# Side-chain substitutions in a minibinder against a RicA family protein

The target was a RicA family protein of the RicAFT regulatory complex, from Paenibacillaceae: MIVREDILAKAKELAALMSTSSEIEFYKRAEKQIEGNSNVQTLINAIKKKQKEIVAFETFNNKKMVEKIEGEIQALQDELDAIPIVQEFQQSQSDINYLLQLVMSVVRDTVSEKIELEKD

The starting design was an 83-residue minibinder: MSEKALENAKKLVERAEKGEEVTKEEVEEAAKDLIEDIKKSDNPFLKLFAKNMQKNAEEAENEEELLLIILAGIVIIVEFEER

The site comprised the target's N-terminal loop and helical surfaces spanning Ile7 to Glu31 and Phe89 to Ser112. It was largely nonpolar, with charged groups including target Lys12 and Arg108. The starting binder engaged it mainly through helices 3 and 4.

All structures and outcomes were computed predictions, untested by experiment. Residues below belong to the binder unless assigned to the target.

## Helix 3 and surrounding contacts

Val22 to Met with Pro44 to Tyr appeared to impair predicted binding. Val22 had formed a backbone hydrogen bond with target Met1, while Pro44 had only grazed the patch around target Tyr27. The mutant could not be placed reliably, leaving the cause unresolved.

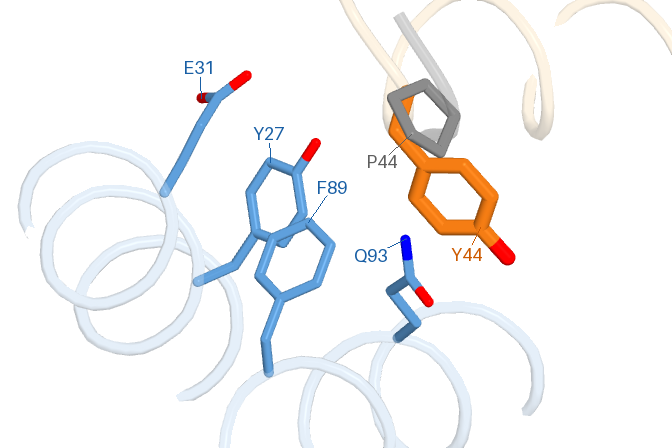
Pro44 to Tyr beside target Tyr27, Glu31, Phe89 and Gln93, with the old side chain gray, the new one orange and target residues blue. In every panel, a dashed line is a polar contact in that particular model; some don't hold up in repeat predictions, and the text doesn't count them.

For Phe45 to Leu, Leu48 to Phe and Leu68 to Glu, the prediction was reduced binding. No dependable binding mode emerged. Shrinking Phe45 may have loosened its fit among target Met18, Ile24, Tyr27, Ile96 and Leu100, and a carboxylate would poorly suit Leu68's nonpolar partners, target Ile7 and Val111.

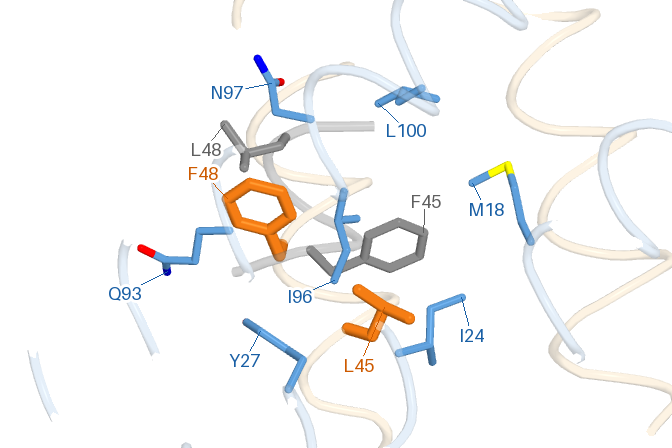
Phe45 to Leu and Leu48 to Phe near target Met18, Tyr27, Asn97 and Leu100.

Predicted affinity for Lys24 to Phe with Asn56 to Asp was compromised. Lys24 had rested against target Met1, and Asn56 against target Met104 and Arg108. Aspartate could in principle pair with that arginine, but the mutant's placement was too uncertain to tell.

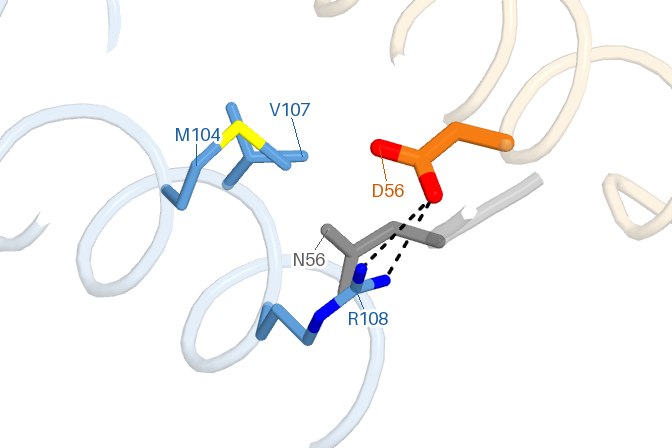
Asn56 to Asp beside target Met104, Val107 and Arg108.

Glu17 to Ile, Asn56 to Lys and Glu64 to Arg appeared to weaken modelled binding. The complex was poorly defined. Plausible costs included losing the salt bridge from Glu17 to target Lys12 and bringing a positive charge near target Arg108.

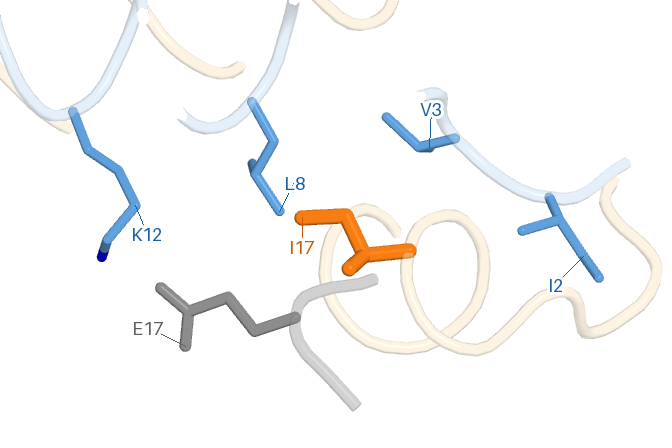
Glu17 to Ile, overlaid on the earlier design's pose, near target Leu8 and Lys12.

## Helix 4 and the target's N-terminal region

Ile76 to Gly with Phe80 to Tyr was predicted to reduce binding. The original residues had contacted target Ala15 and Ile24, respectively, and the mutant lacked a reliable orientation. Glycine removes a packing side chain and tends to destabilize helices, either of which could have contributed.

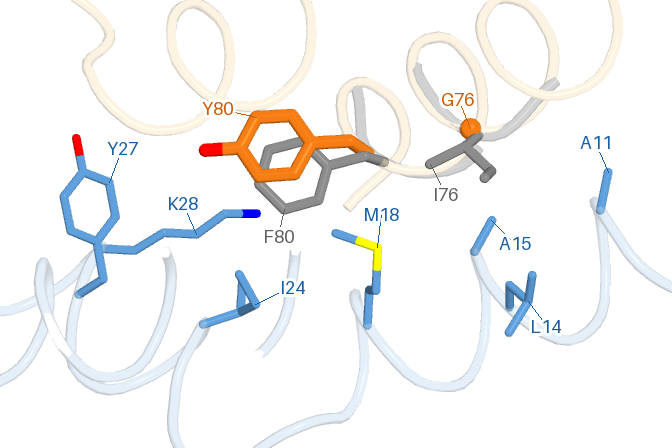
Ile76 to Gly and Phe80 to Tyr, overlaid on the earlier design's pose, near target Ala15, Met18 and Ile24.

Computed affinity for Val22 to Ile, Ala72 to Tyr and Phe80 to Leu was improved, and this mutant became the current lead. Where Ala72 had touched only target Val107, tyrosine also reached target Ile7, Lys10, Ala11, Thr110 and Val111. Ile22 kept the backbone hydrogen bond and added packing against target Met1 and Val3. Position 80 exchanged target Ile24 for target Ala15, Met18 and Ser19. Any of these broader contacts could have helped.

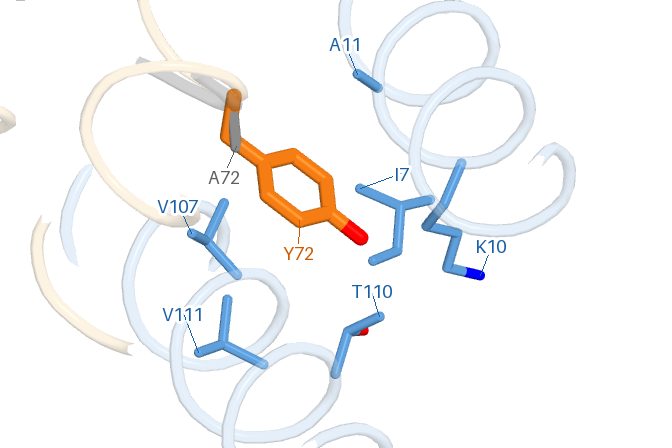
Ala72 to Tyr among target Ile7, Lys10, Ala11, Val107, Thr110 and Val111.

Tyr72 to Ala with Glu79 to Gly appeared to impair predicted binding severely. The mutant, which could not be positioned with confidence, lacked both the tyrosine ring and the side chain that had lain against target Lys12 and Ala15. Glycine may also have loosened helix 4.

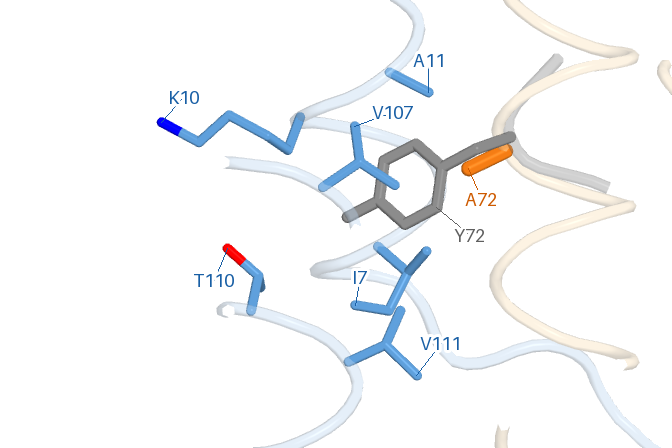
Tyr72 to Ala near target Ile7, Ala11, Val107 and Val111.

For Glu17 to Asp with Leu71 to Phe, the prediction was weaker binding. Asp17 preserved the salt bridge, and Phe71 reached target Met1 and Leu8 as well as Val3. However, Ile22 lost target Val3 and Ile76 lost target Leu14, suggesting that the new contacts displaced existing packing.

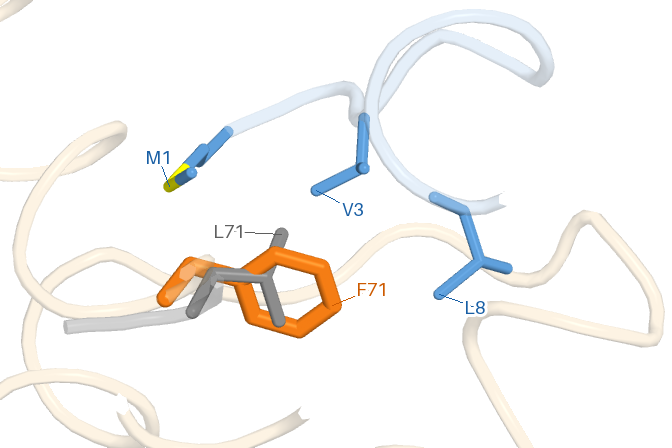
Leu71 to Phe beside target Met1, Val3 and Leu8.

## The edges of the interface

Predicted affinity for Lys24 to Ala, Pro44 to Leu and Ala50 to Val was improved, and all three substitutions were carried forward. Leu44 retained contact with target Tyr27 and Glu31 and traded target Lys28 for Phe89, a suitable partner for a nonpolar side chain. Asn52 also gained a hydrogen bond to target Asn97. Positions 24 and 50 made no persistent target contact, although indirect contributions remained possible.

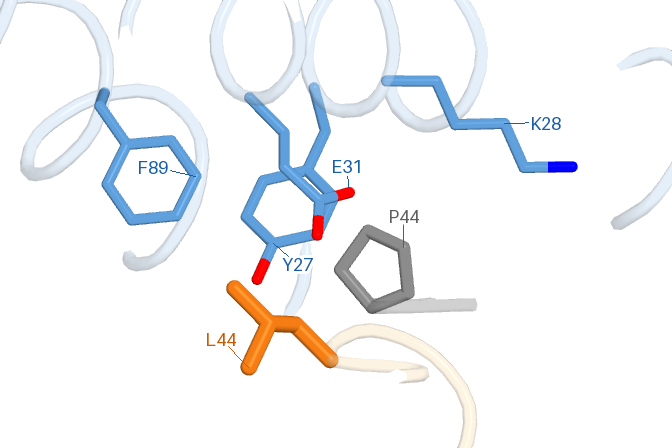
Pro44 to Leu beside target Tyr27, Lys28, Glu31 and Phe89.

Ala60 to Gln, Glu79 to Gln and Leu80 to Met appeared to weaken modelled binding greatly. Position 60 still only brushed target Arg108. Positions 79 and 80 both lost target Ala15, and the latter also lost target Ser19, suggesting poorer seating of the end of helix 4.

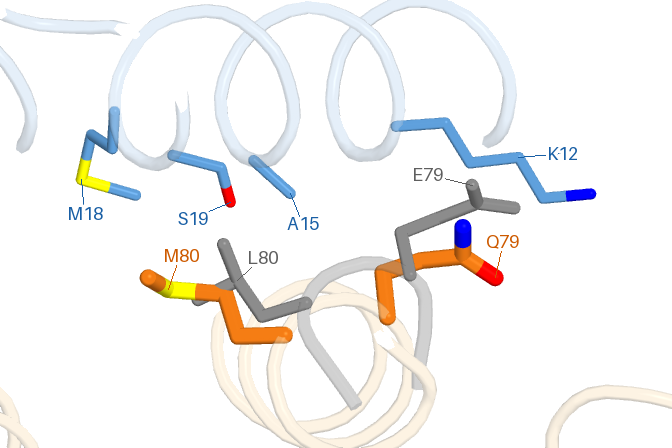
Leu80 to Met and Glu79 to Gln near target Lys12, Ala15, Met18 and Ser19.

Glu21 to Leu, Leu44 to Gln and Ala60 to Ile were predicted to reduce binding sharply. Leu21 kept target Met1 and Ile60 reached target Arg108, but polar Gln44 lost target Tyr27 and Phe89. Losing these aromatic partners was a plausible cause, alongside diminished contact with target Met104 elsewhere.

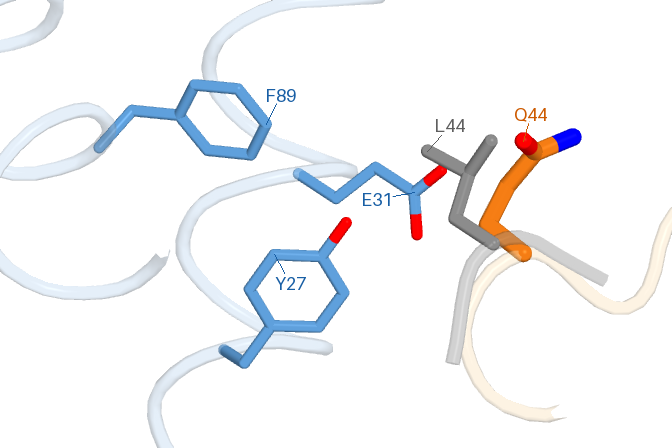
Leu44 to Gln beside target Tyr27, Glu31 and Phe89.

## The surface around target Met104 and Val107

Computed affinity for Asn56 to Ala with Tyr72 to Leu was improved, making this mutant the current lead. Ala56 gave up hydrogen bonds to target Met104 and Arg108 but stayed against both. Leu72 contacted target Ile7, Leu8, Ala11 and Val107, while Leu68 gained target Val3 and Ile69 gained target Arg108. The smaller side chains may have let their neighbors settle closer.

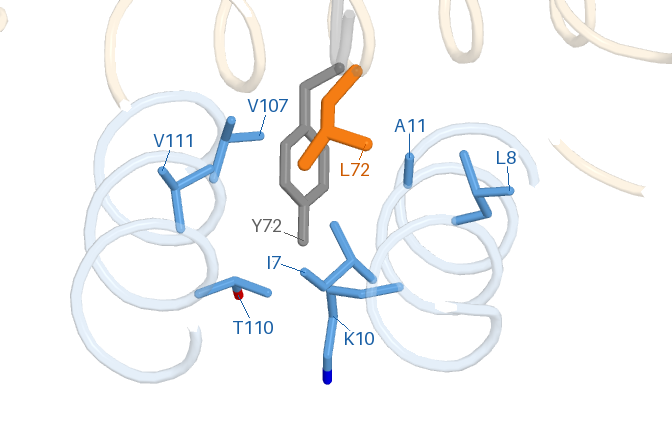
Tyr72 to Leu among target Ile7, Leu8, Ala11 and Val107.

Phe49 to Ile, Asn52 to Met and Leu72 to Phe appeared to impair predicted binding severely. Phe72 reached more of the target, but Ile49 lost target Met104, and Met52, though touching that methionine, could not keep the hydrogen bond to target Asn97. Phe45 also lost target Leu100, so disruption along helix 3 may have outweighed the added packing.

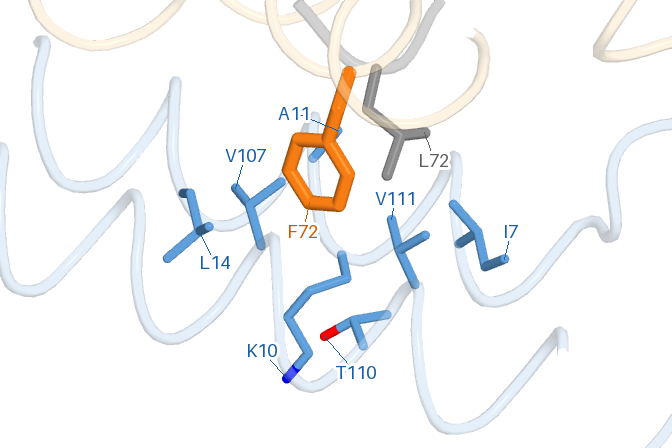
Leu72 to Phe near target Ile7, Lys10, Leu14, Val107 and Thr110.

For Ala5 to Ser, Leu66 to Lys and Leu72 to Ala, the prediction was enhanced binding, and the mutant became the current lead. Positions 5 and 66 had no stable target partners, and Ala72 retained only target Val107. Elsewhere, Ala16 gained target Leu8, Leu68 gained target Ile7, and the Leu44 backbone hydrogen-bonded to target Glu31. Other contacts were lost, leaving no clear explanation. Alanine's success here nevertheless cast suspicion on Gly79 in the earlier Tyr72 to Ala mutant.

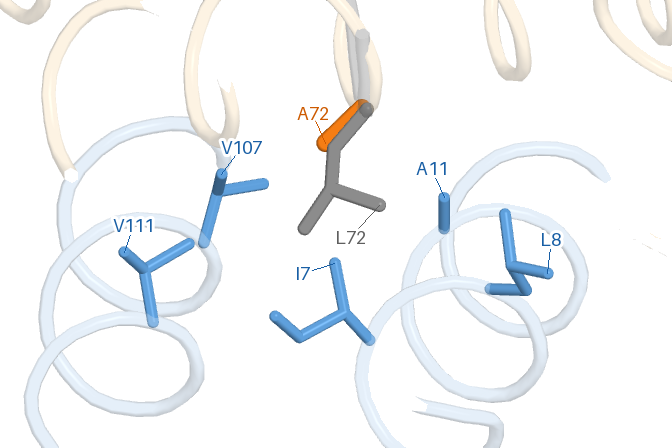
Leu72 to Ala near target Ile7, Leu8, Ala11, Val107 and Val111.

## The nonpolar face and its polar rim

Predicted affinity for Glu17 to Val, Phe45 to Tyr and Leu68 to Met was compromised. Met68 kept the same partners, but Val17 could not form the salt bridge to target Lys12. Tyr45 lost target Met18 and Lys28, perhaps because its hydroxyl fitted the mostly nonpolar pocket poorly.

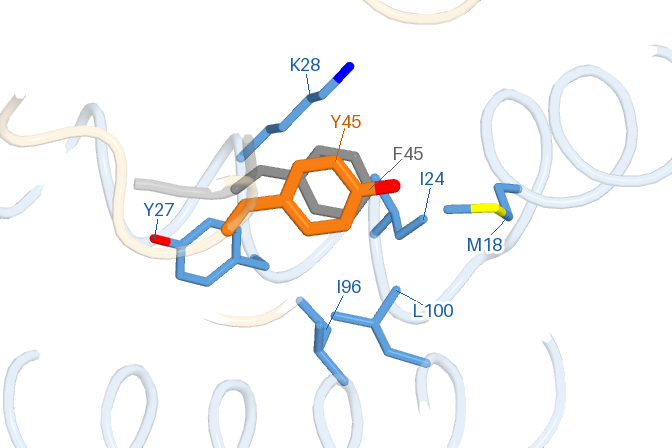
Phe45 to Tyr among target Met18, Ile24, Tyr27, Lys28, Ile96 and Leu100.

Leu48 to Arg, Met53 to Arg and Leu67 to Ile appeared to weaken modelled binding greatly. Leu48 had contacted target Tyr27 and Gln93, Met53 target Met104, and Leu67 target Met1. No trustworthy complex was obtained, possibly reflecting the cost of burying arginine charges.

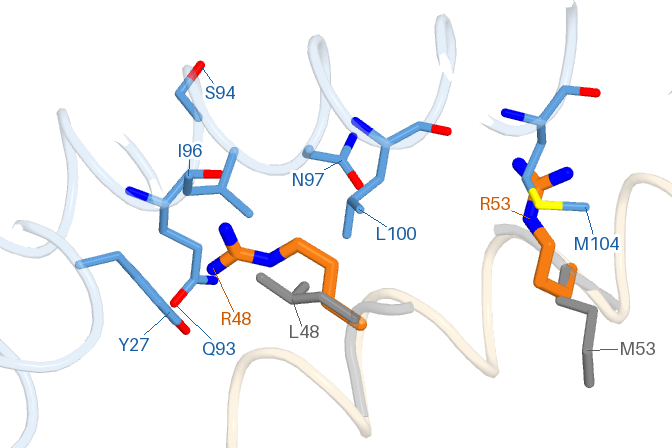
Leu48 to Arg and Met53 to Arg, overlaid on the earlier design's pose, near target Tyr27, Gln93 and Met104.

Glu65 to Asp, Val75 to Thr and Ile76 to Arg were predicted to reduce binding sharply. The mutant's placement was uncertain. Val75 and Ile76 had together covered target Ala11, Leu14 and Met18, a surface probably unsuited to polar or charged replacements. Shortening Glu65 may also have broken its hydrogen bond to target Ser112.

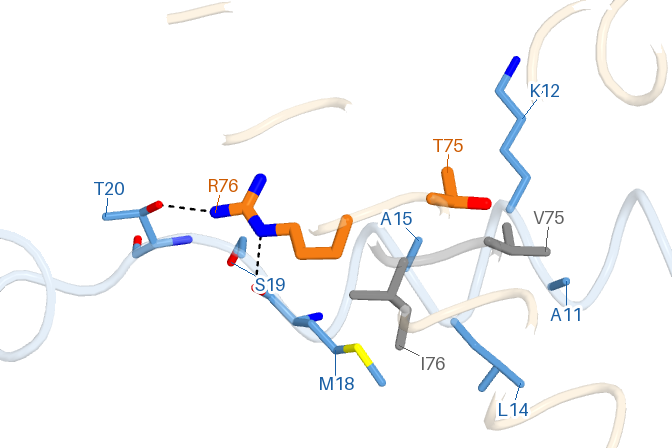
Ile76 to Arg and Val75 to Thr near target Ala11, Leu14, Ala15 and Met18.

Computed affinity for Glu17 to Gln, Glu79 to Leu and Arg83 to Pro was essentially unaltered, and the current lead was retained. Leu79 preserved packing against target Lys12 and Ala15. The Glu17 salt bridge and the Arg83 contact with target Ser19 disappeared, suggesting that they were dispensable or that leucine compensated.

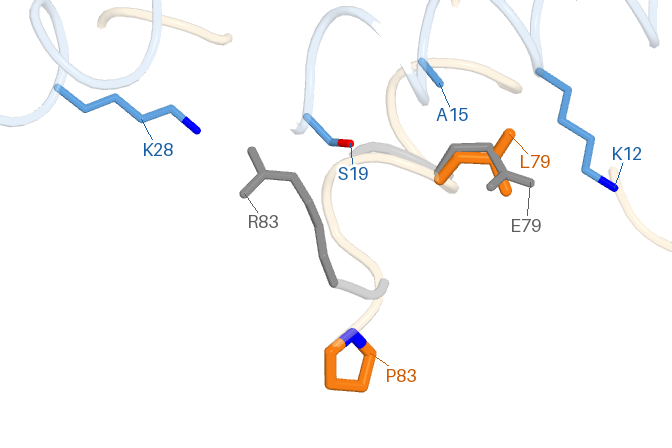
Glu79 to Leu and Arg83 to Pro near target Lys12, Ala15 and Ser19.

Glu21 to Ile, Leu68 to Phe and Ile69 to Met appeared to have little effect on predicted binding and were not kept. Ile21 only skimmed target Met1, Phe68 retained leucine's partners, and Met69 added target Met104. This patch seemed to accept different nonpolar shapes.

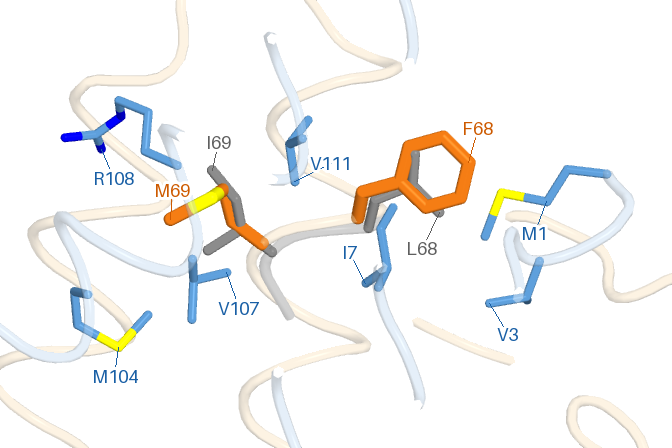
Leu68 to Phe and Ile69 to Met near target Met1, Ile7, Met104 and Val111.

## The whole interface

The best design was the mutant that introduced Ser5 and Lys66 and restored Ala72: MSEKSLENAKKLVERAEKGEEITAEEVEEAAKDLIEDIKKSDNLFLKLFVKNMQKAAEEAENEEEKLLIILAGIVIIVELEER

It also carried Ile22, Ala24, Leu44, Val50, Ala56 and Leu80. Its predicted binding was far better than that of the starting design, and its interface was modelled with confidence.

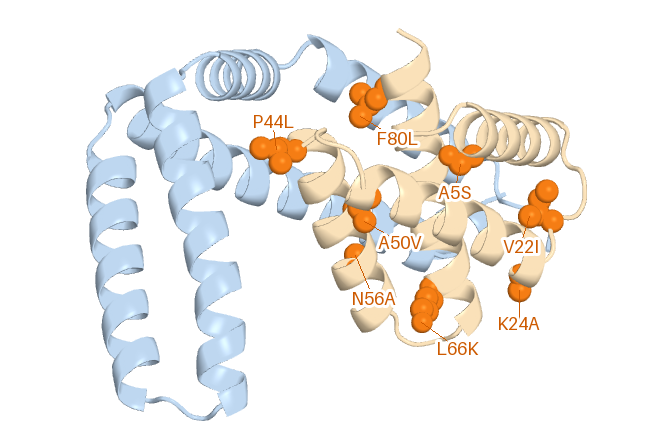
The final complex, with the target pale blue, the binder pale orange and side chains that differ from the start as orange spheres.

Because substitutions were always combined, preferences at single positions remained inferences. On helix 3, the predictions favored Leu44 against target Tyr27 and Phe89, phenylalanines at 45 and 49 around target Met18 and Leu100, and nonpolar residues at 48 and 53. Asn52 supplied a hydrogen bond to target Asn97, while alanine sufficed at 56.

On helix 4, they favored nonpolar residues at 68 and 69 near target Val111, Val75 and Ile76 against target Ala11, and Leu80 over target Ala15 and Met18. Position 72 needed no bulk, and either glutamate or leucine served at 79. Outside these helices, Ile22 held target Met1 through a backbone hydrogen bond.

The predictions disfavored mutants that put charge on the nonpolar face, glycine in helix 4 or glutamine at 44. Larger side chains with more partners were not reliably better, and were best judged by whether the neighboring packing survived.